Biochemist: The target is an ANTAR domain-containing protein from Nocardioides: MTTQQRSTTVAPGGSAAVLADLAHAQQRIAQLTEALDTRGVIGRAQGIIMERYEVDEGQALEVLKRVSSQSDIPLRDIAAHLVETRRLPK
The starting nanobody, numbered sequentially along its chain, is: QVQLQESGGGLVQPGGSLRLSCAASGSTISGNPVGWYRQAPGKQREPVAISFSDDFTGYAEPVKGRFTISRDNAQNKVYLQMNSLKPEDTAVYYCWLDENYSFEDSWGQGTQVTVSS

Predicted structure:
């Protein structure tokens, strides 16, 4: 007789150390996912700028950074606005 | 209403030089992308040189090292120094302004540059 019932009290996720490790891993996954999303939206905004002004990827990023600095709006938010509206904030 | 007026075009021999000027009114060039596009007969208008700020410029590949854009924010003018001119540089040259990075272009009426023997 193979019983999962006898292993339920020793399930790998039941120890405090294993649960703490899982929580830390989940938090790192969330942080990495947010960082990837930010990079993605900035990359899409760079593409719009590259096409608009016929500049390279580095120059497009420079444009976005200058608009961000001049408007005092975070770079991610400038990029998101451009991707959504095809305009930079005034 | 933004108004852009080009000057300095003309006929020049290959290897020669011209300096284009553009006077802007109705808006400031300070803090705005400003520059030069050109259109040869039967071709699409293309960027030549864009000044995004005093220390941030971009050049189209065919003109790098030969053309120099500059701006005078106090006089509200932009210039294009064109050296080592070639027949393929023959085009109407347009002053251009993108007020507040709005993606709504303002254009001058253009000035003809002809490079011919």
């Amino acid at each position: 007789m193979t019983t999962q019932q006898r292993s339920t009290t020793v399930a790998p996720g039941g120890s405090a150390a294993v649960l703490a490790d899982l929580a830390h891993a989940q938090q790192r996954i969330a942080q990495l996912t947010e960082a990837l999303d930010t990079r993605g939206v900035i990359g899409r905004a760079q593409g719009i700028i590259m096409e608009r002004y016929e500049v390279d990827e580095g120059q497009a990023l420079e444009v976005l950074k200058r608009v961000s600095s001049q408007s005092d709006i975070p770079l991610r938010d400038i990029a998101a606005h451009l991707v959504e509206t095809r305009r930079l904030p005034k | 209403q933004v108004q852009l007026q080009e000057s300095g075009g003309g006929l020049v021999q290959p290897g020669g030089s011209l300096r284009l000027s553009c006077a802007a009114s109705g808006s400031t060039i300070s803090g705005n992308p400003v520059g030069w596009y050109r259109q040869a007969p039967g071709k699409q208008r293309e960027p030549v040189a864009i000044s995004f700020s005093d220390d941030f410029t971009g050049y189209a590949e065919p003109v790098k090292g030969r053309f120099t854009i500059s701006r005078d924010n106090a006089q509200n003018k932009v210039y294009l120094q064109m050296n080592s001119l070639k027949p393929e540089d023959t085009a109407v040259y347009y002053c251009w302004l993108d007020e507040n990075y709005s993606f709504e272009d303002s254009w001058g009426q253009g000035t003809q540059v002809t490079v011919s023997s």

Structural biologist: The structures and binding changes here are all computed predictions, not measurements.

Biochemist: What do W96->Q and E104->Y together do to the binder's affinity for the target?

Structural biologist: They lower predicted affinity, so we keep the starting sequence. In the binder's CDR3, W96 rests against target Y53, and E104 forms a salt bridge with target R87. The variant has no reliable pose, so losing either the aromatic packing or the charge pair could be responsible.

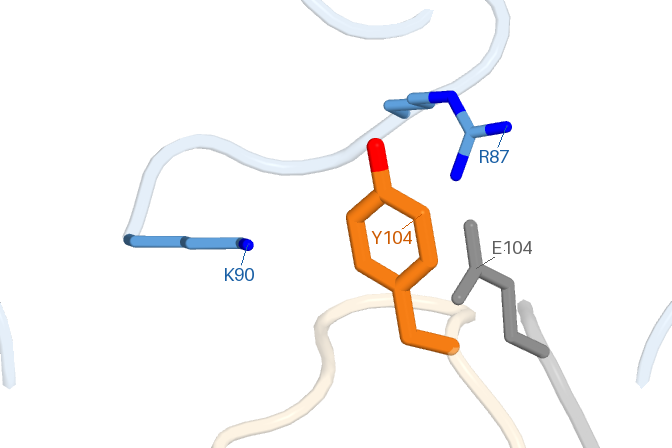
Binder E104->Y near target R87 and K90, with the old side chain gray, the new one orange and target residues blue. In every panel, a dashed line is a polar contact in that particular model; the discussion ignores those that don't recur across predictions.

Biochemist: Any binding penalty from D98->Q with D105->E?

Structural biologist: Yes, a large predicted penalty. Both CDR3 aspartates pair with target R52, and binder D98 also hydrogen bonds to target Y53. Glutamine removes a charge and glutamate moves one outward, which may disrupt that network, but the variant's placement is too uncertain to tell.

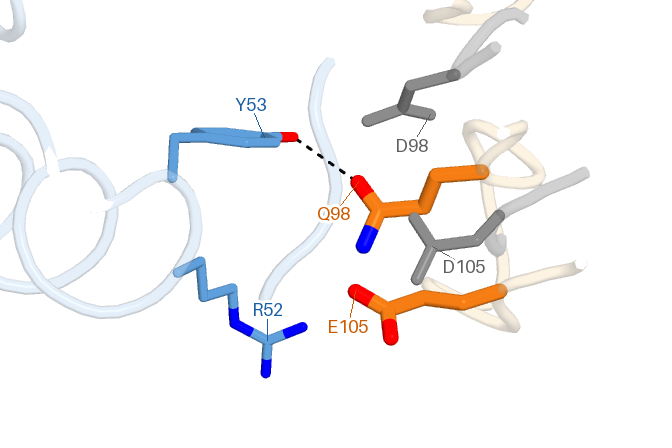
Binder D98->Q and D105->E beside target R52 and Y53.

Biochemist: Is D105->R tolerated without loss of affinity?

Structural biologist: Yes, and predicted affinity even improves, making this the parent sequence. Binder R105 trades the aspartate's salt bridge to target R52 for one to target E54, and hydrogen bonds to the R52 backbone. Binder D98 also loses its bridge to R52, but it and CDR1 P33 now pack against target Y53, while framework Y37 hydrogen bonds to target E54. Arginine's reach and hydrogen bond donors probably suit this patch.

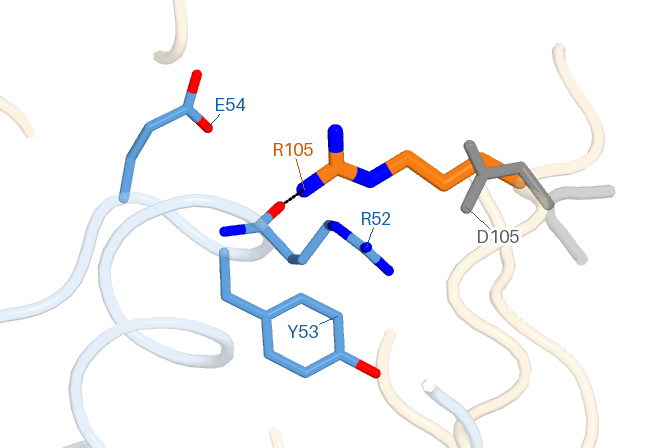
Binder D105->R beside target R52, Y53 and E54.

Biochemist: Tell me whether N100->W with Y101->M affects how the binder binds the target.

Structural biologist: It seems to: modelled binding weakens sharply. In CDR3, N100 lies against target K90, and Y101 nestles among target Y53, V63, V67 and L88. Methionine may fill that hydrophobic site poorly, or tryptophan may crowd its edge. No dependable pose emerges, and the two mutations' effects can't be separated.

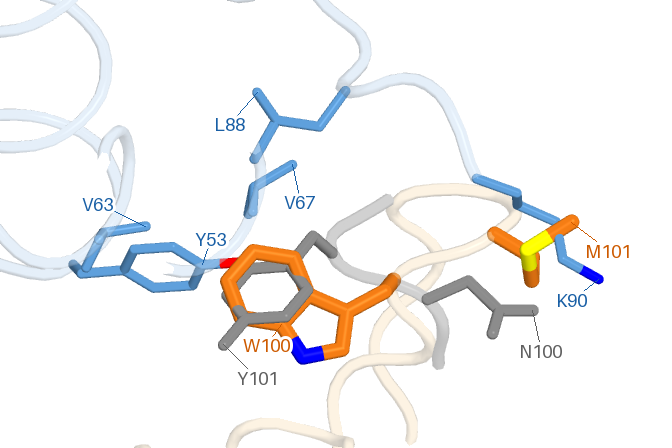
Binder N100->W and Y101->M laid onto the parent's pose, with target Y53, V63, V67, L88 and K90.

Biochemist: Is it true, as my colleague thinks, that the I50->W variant binds more poorly than the parent sequence?

Structural biologist: Yes, it is predicted to bind far more poorly. I50 in CDR2 sits against target Y53. Tryptophan is also hydrophobic but may be too bulky here, although the variant can't be placed well enough to show a clash.

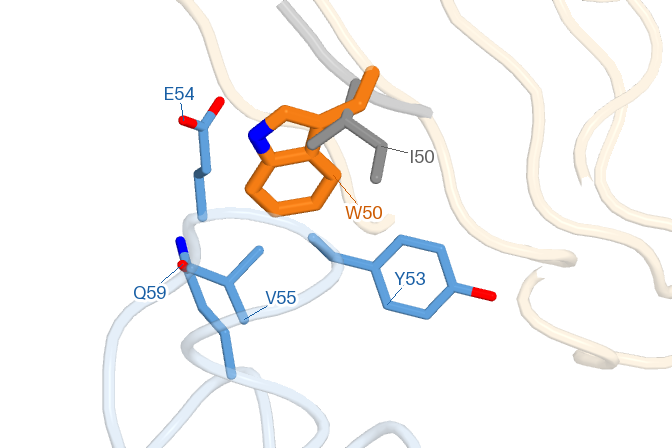
Binder I50->W near target Y53, E54, V55 and Q59.

Biochemist: What does Y101->W do to affinity?

Structural biologist: It lowers it, in the prediction. The larger CDR3 ring touches the same target residues, Y53, V63, V67 and L88, while binder R105 loses its salt bridge to target E54. The extra bulk may shift the loop, but the local contacts don't explain the drop.

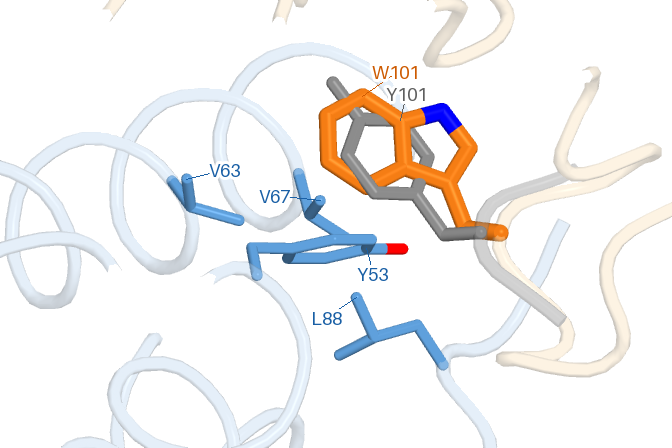
Binder Y101->W among target Y53, V63, V67 and L88.

Biochemist: Any binding penalty from S53->T with T57->I?

Structural biologist: Yes, a predicted penalty. In CDR2, S53 hydrogen bonds to target R66, and T57 makes a backbone hydrogen bond with target Q59. Both replacements only graze those partners, and binder R105 loses its bridge to target E54. The lost polar contacts are a plausible cause.

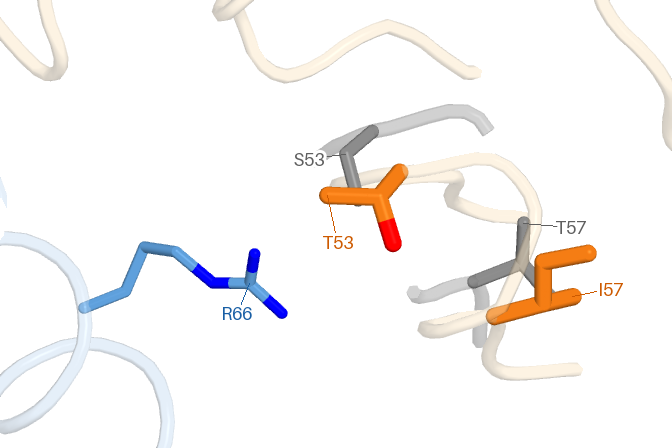
Binder S53->T and T57->I with target R66.

Biochemist: Is P33->K with F52->M tolerated without loss of affinity?

Structural biologist: No, much of the predicted affinity is lost. CDR1 P33 touches target Y53, and CDR2 F52 covers target Y53, V55 and V63. A charged lysine and a flexible methionine may suit this largely nonpolar surface less than two rings do, though there is no trustworthy pose to check.

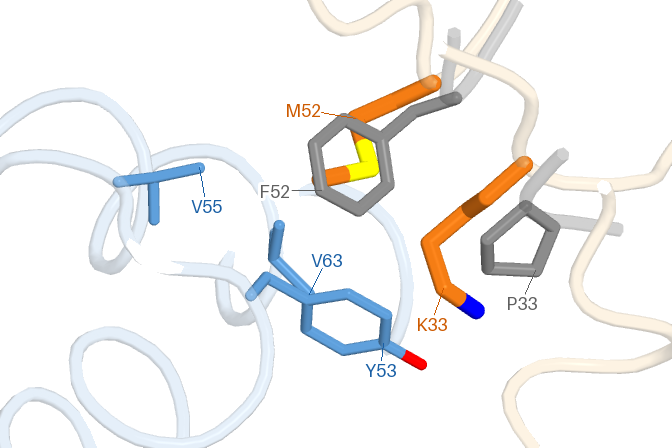
Binder P33->K and F52->M near target Y53, V55 and V63.

Biochemist: Tell me whether S53->D affects binding.

Structural biologist: It seems to: predicted binding improves, and the mutation joins R105 in the parent sequence. At this CDR2 position, a hydrogen bond to target R66 becomes a salt bridge, alongside the one from binder D55. A second carboxylate probably complements the arginine better than a neutral hydroxyl does.

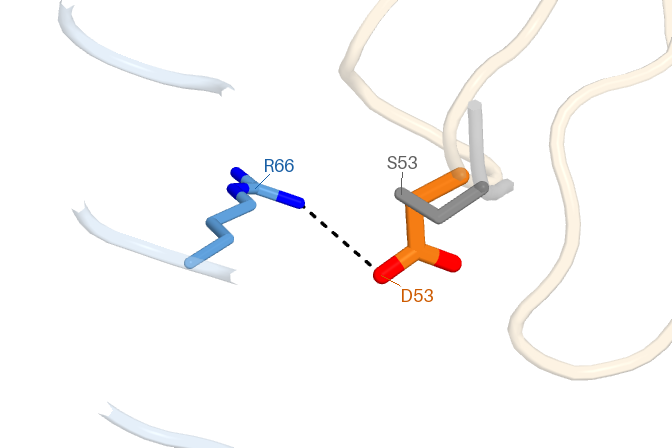
Binder S53->D beside target R66.

Biochemist: My colleague thinks the S102->N variant binds more poorly than the parent sequence. Is that true?

Structural biologist: No, predicted binding is comparable, and the parent keeps serine. This CDR3 residue only brushes target R87, and asparagine brushes target R87 and K90. Neither small polar side chain appears to contribute much here.

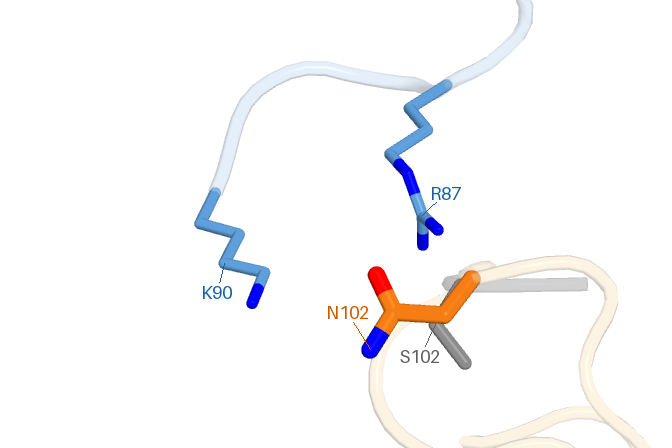
Binder S102->N near target R87 and K90.

Biochemist: What does T28->D do to affinity?

Structural biologist: Nothing meaningful; computed affinity holds steady, and the mutation isn't kept. Neither residue at this CDR1 position makes lasting contact with the target, so the added charge presumably has no partner.

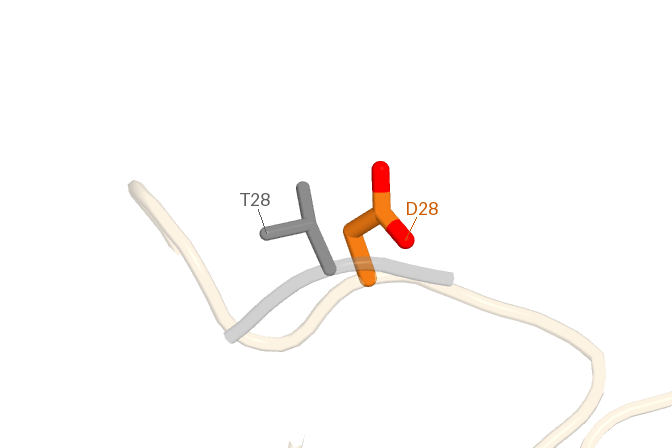
Binder T28->D, with no target residue close enough to draw.

Biochemist: Any binding penalty from S102->Y with F103->Q?

Structural biologist: Yes, a penalty is predicted. In CDR3, F103 lies against target I49, R52, Y53 and L82, whereas glutamine makes just a backbone hydrogen bond with R52. Binder Y102 reaches much further than serine, contacting target I48, R52, L82, R86 and R87 and hydrogen bonding to the I48 backbone. Binder D98 regains its bridge to target R52, but binder R105 loses its bridge to target E54 and sits near R52. Repulsion between those arginines may help outweigh the new contacts.

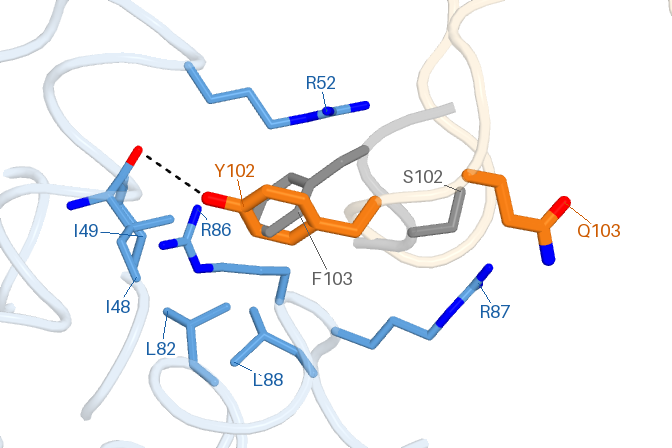
Binder S102->Y and F103->Q among target I48, I49, R52, L82, R86, R87 and L88.

Biochemist: Is I50->S tolerated without loss of affinity?

Structural biologist: No, predicted affinity falls steeply. Serine still touches target Y53 and adds a hydrogen bond to its backbone, but the interface rearranges. Binder Y59, E104 and R105 gain contacts with target E54, R87 and R52, respectively, while binder P33, Y37 and D55 lose their links to target Y53, E54 and R66. Isoleucine's nonpolar bulk may be what seats CDR2.

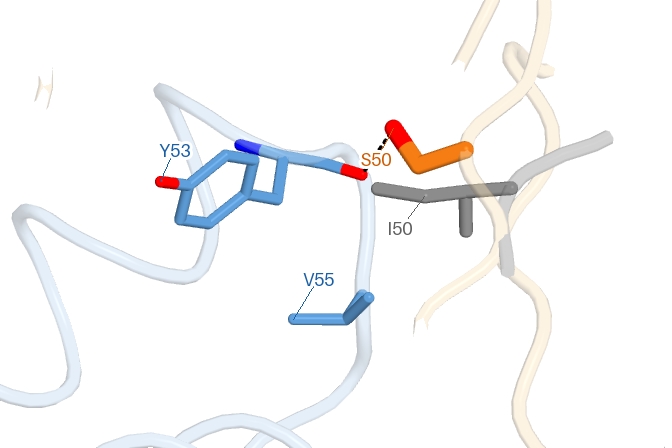
Binder I50->S beside target Y53 and V55.

Biochemist: Tell me whether F56->M with D98->L affects binding.

Structural biologist: It seems to: predicted binding weakens greatly. CDR2 F56 spans target Q59, E62, V63 and R66, while CDR3 D98 touches and hydrogen bonds to target Y53. Leucine's side chain can't make that bond, which may matter, but with two mutations and an unsettled pose the cause stays open.

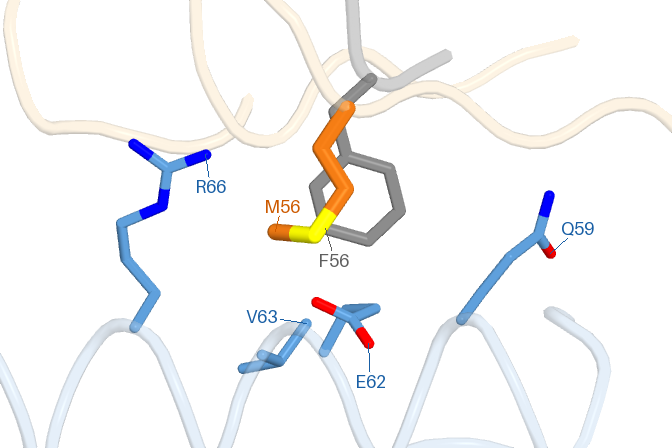
Binder F56->M near target Q59, E62, V63 and R66.

Biochemist: Does the I50->A variant bind more poorly than the parent sequence, as my colleague suspects?

Structural biologist: Yes, far more poorly by prediction. Alanine loses the packing against target Y53 and finds no stable replacement, and binder R105 loses its bridge to target E54. With tryptophan and serine also faring badly, this position seems to need a medium-sized hydrophobic side chain.

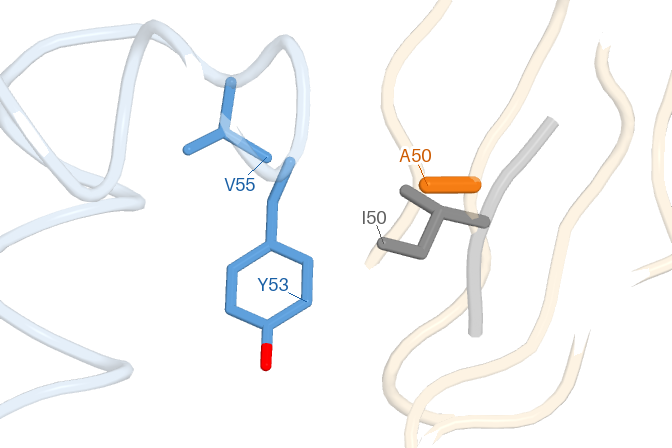
Binder I50->A near target Y53 and V55.

Biochemist: What does R105->D do to affinity?

Structural biologist: It lowers modelled affinity, so arginine stays. The reversion gives up arginine's bonds to target E54 and the target R52 backbone, and binder D98 and D105 both pair with R52 again. Binder Y37 loses its hydrogen bond to target E54, and binder D98 its packing against target Y53. The restored salt bridges apparently count for less than the arrangement arginine supports.

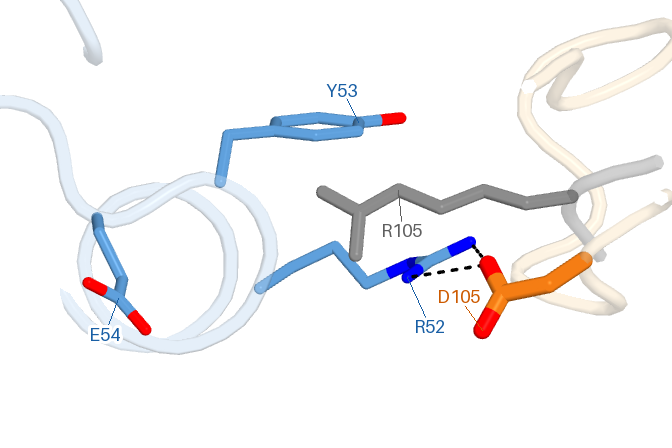
Binder R105->D beside target R52, Y53 and E54.

Biochemist: Any binding penalty from F56->L with F103->N?

Structural biologist: None; it's a predicted bonus, and both are kept. In CDR2, L56 retains contact with target E62, V63 and R66 but not Q59. In CDR3, N103 touches only target R52, giving up I49, Y53 and L82. Binder Y101 now reaches target I49, binder D53 hydrogen bonds to target Q70, and binder N100 bonds backbone to backbone with target L88, although binder R105 loses its bridge to target E54. Smaller side chains may let the loops settle closer, but neither mutation can be credited alone.

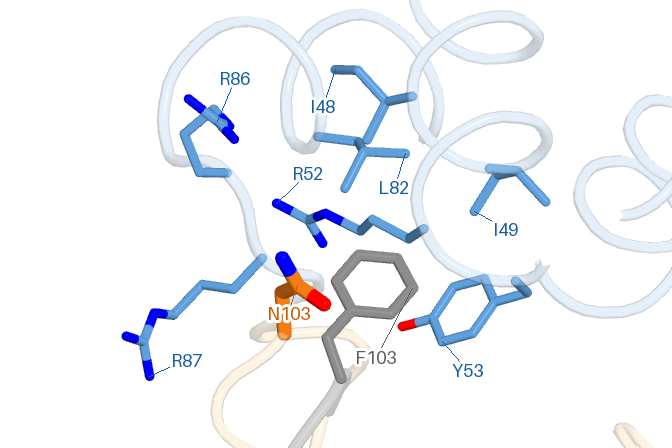
Binder F103->N among target I48, I49, R52, Y53, L82, R86 and R87.

Biochemist: Which design is best overall?

Structural biologist: The one carrying S53->D, F56->L, F103->N and D105->R, which has a confidently modelled interface and is predicted to bind far better than the start: QVQLQESGGGLVQPGGSLRLSCAASGSTISGNPVGWYRQAPGKQREPVAISFDDDLTGYAEPVKGRFTISRDNAQNKVYLQMNSLKPEDTAVYYCWLDENYSNERSWGQGTQVTVSS

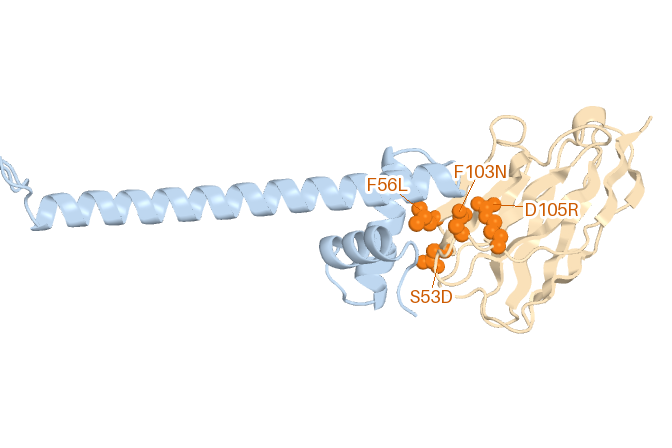
The final complex, with the target pale blue, the binder pale orange and side chains that differ from the start as orange spheres.

Biochemist: What does this target want from a binder?

Structural biologist: The predictions favor close, mostly hydrophobic packing around target Y53, supplied by binder P33, I50, F52, W96 and Y101, with D98 adding a hydrogen bond. Single-mutation trials support a medium-sized aliphatic residue at binder position 50 and tyrosine over tryptophan at 101. Evidence for the others comes from paired mutations.

Around that core, they favor aspartates at binder positions 53 and 55 facing target R66, and binder Y37 hydrogen bonding to target E54. Arginine is preferred at binder position 105, where it bonds to the target R52 backbone even without a salt bridge. Leucine at binder position 56 and asparagine at 103 are favored as a pair, while the swaps to aspartate at 28 and asparagine at 102 make little difference.

They disfavor very small or very bulky side chains at binder position 50, and the tested pairs that replace binder P33, F52, W96, D98 or Y101. Extra contacts alone are a poor guide, since several variants gain some while disturbing others and lose predicted affinity.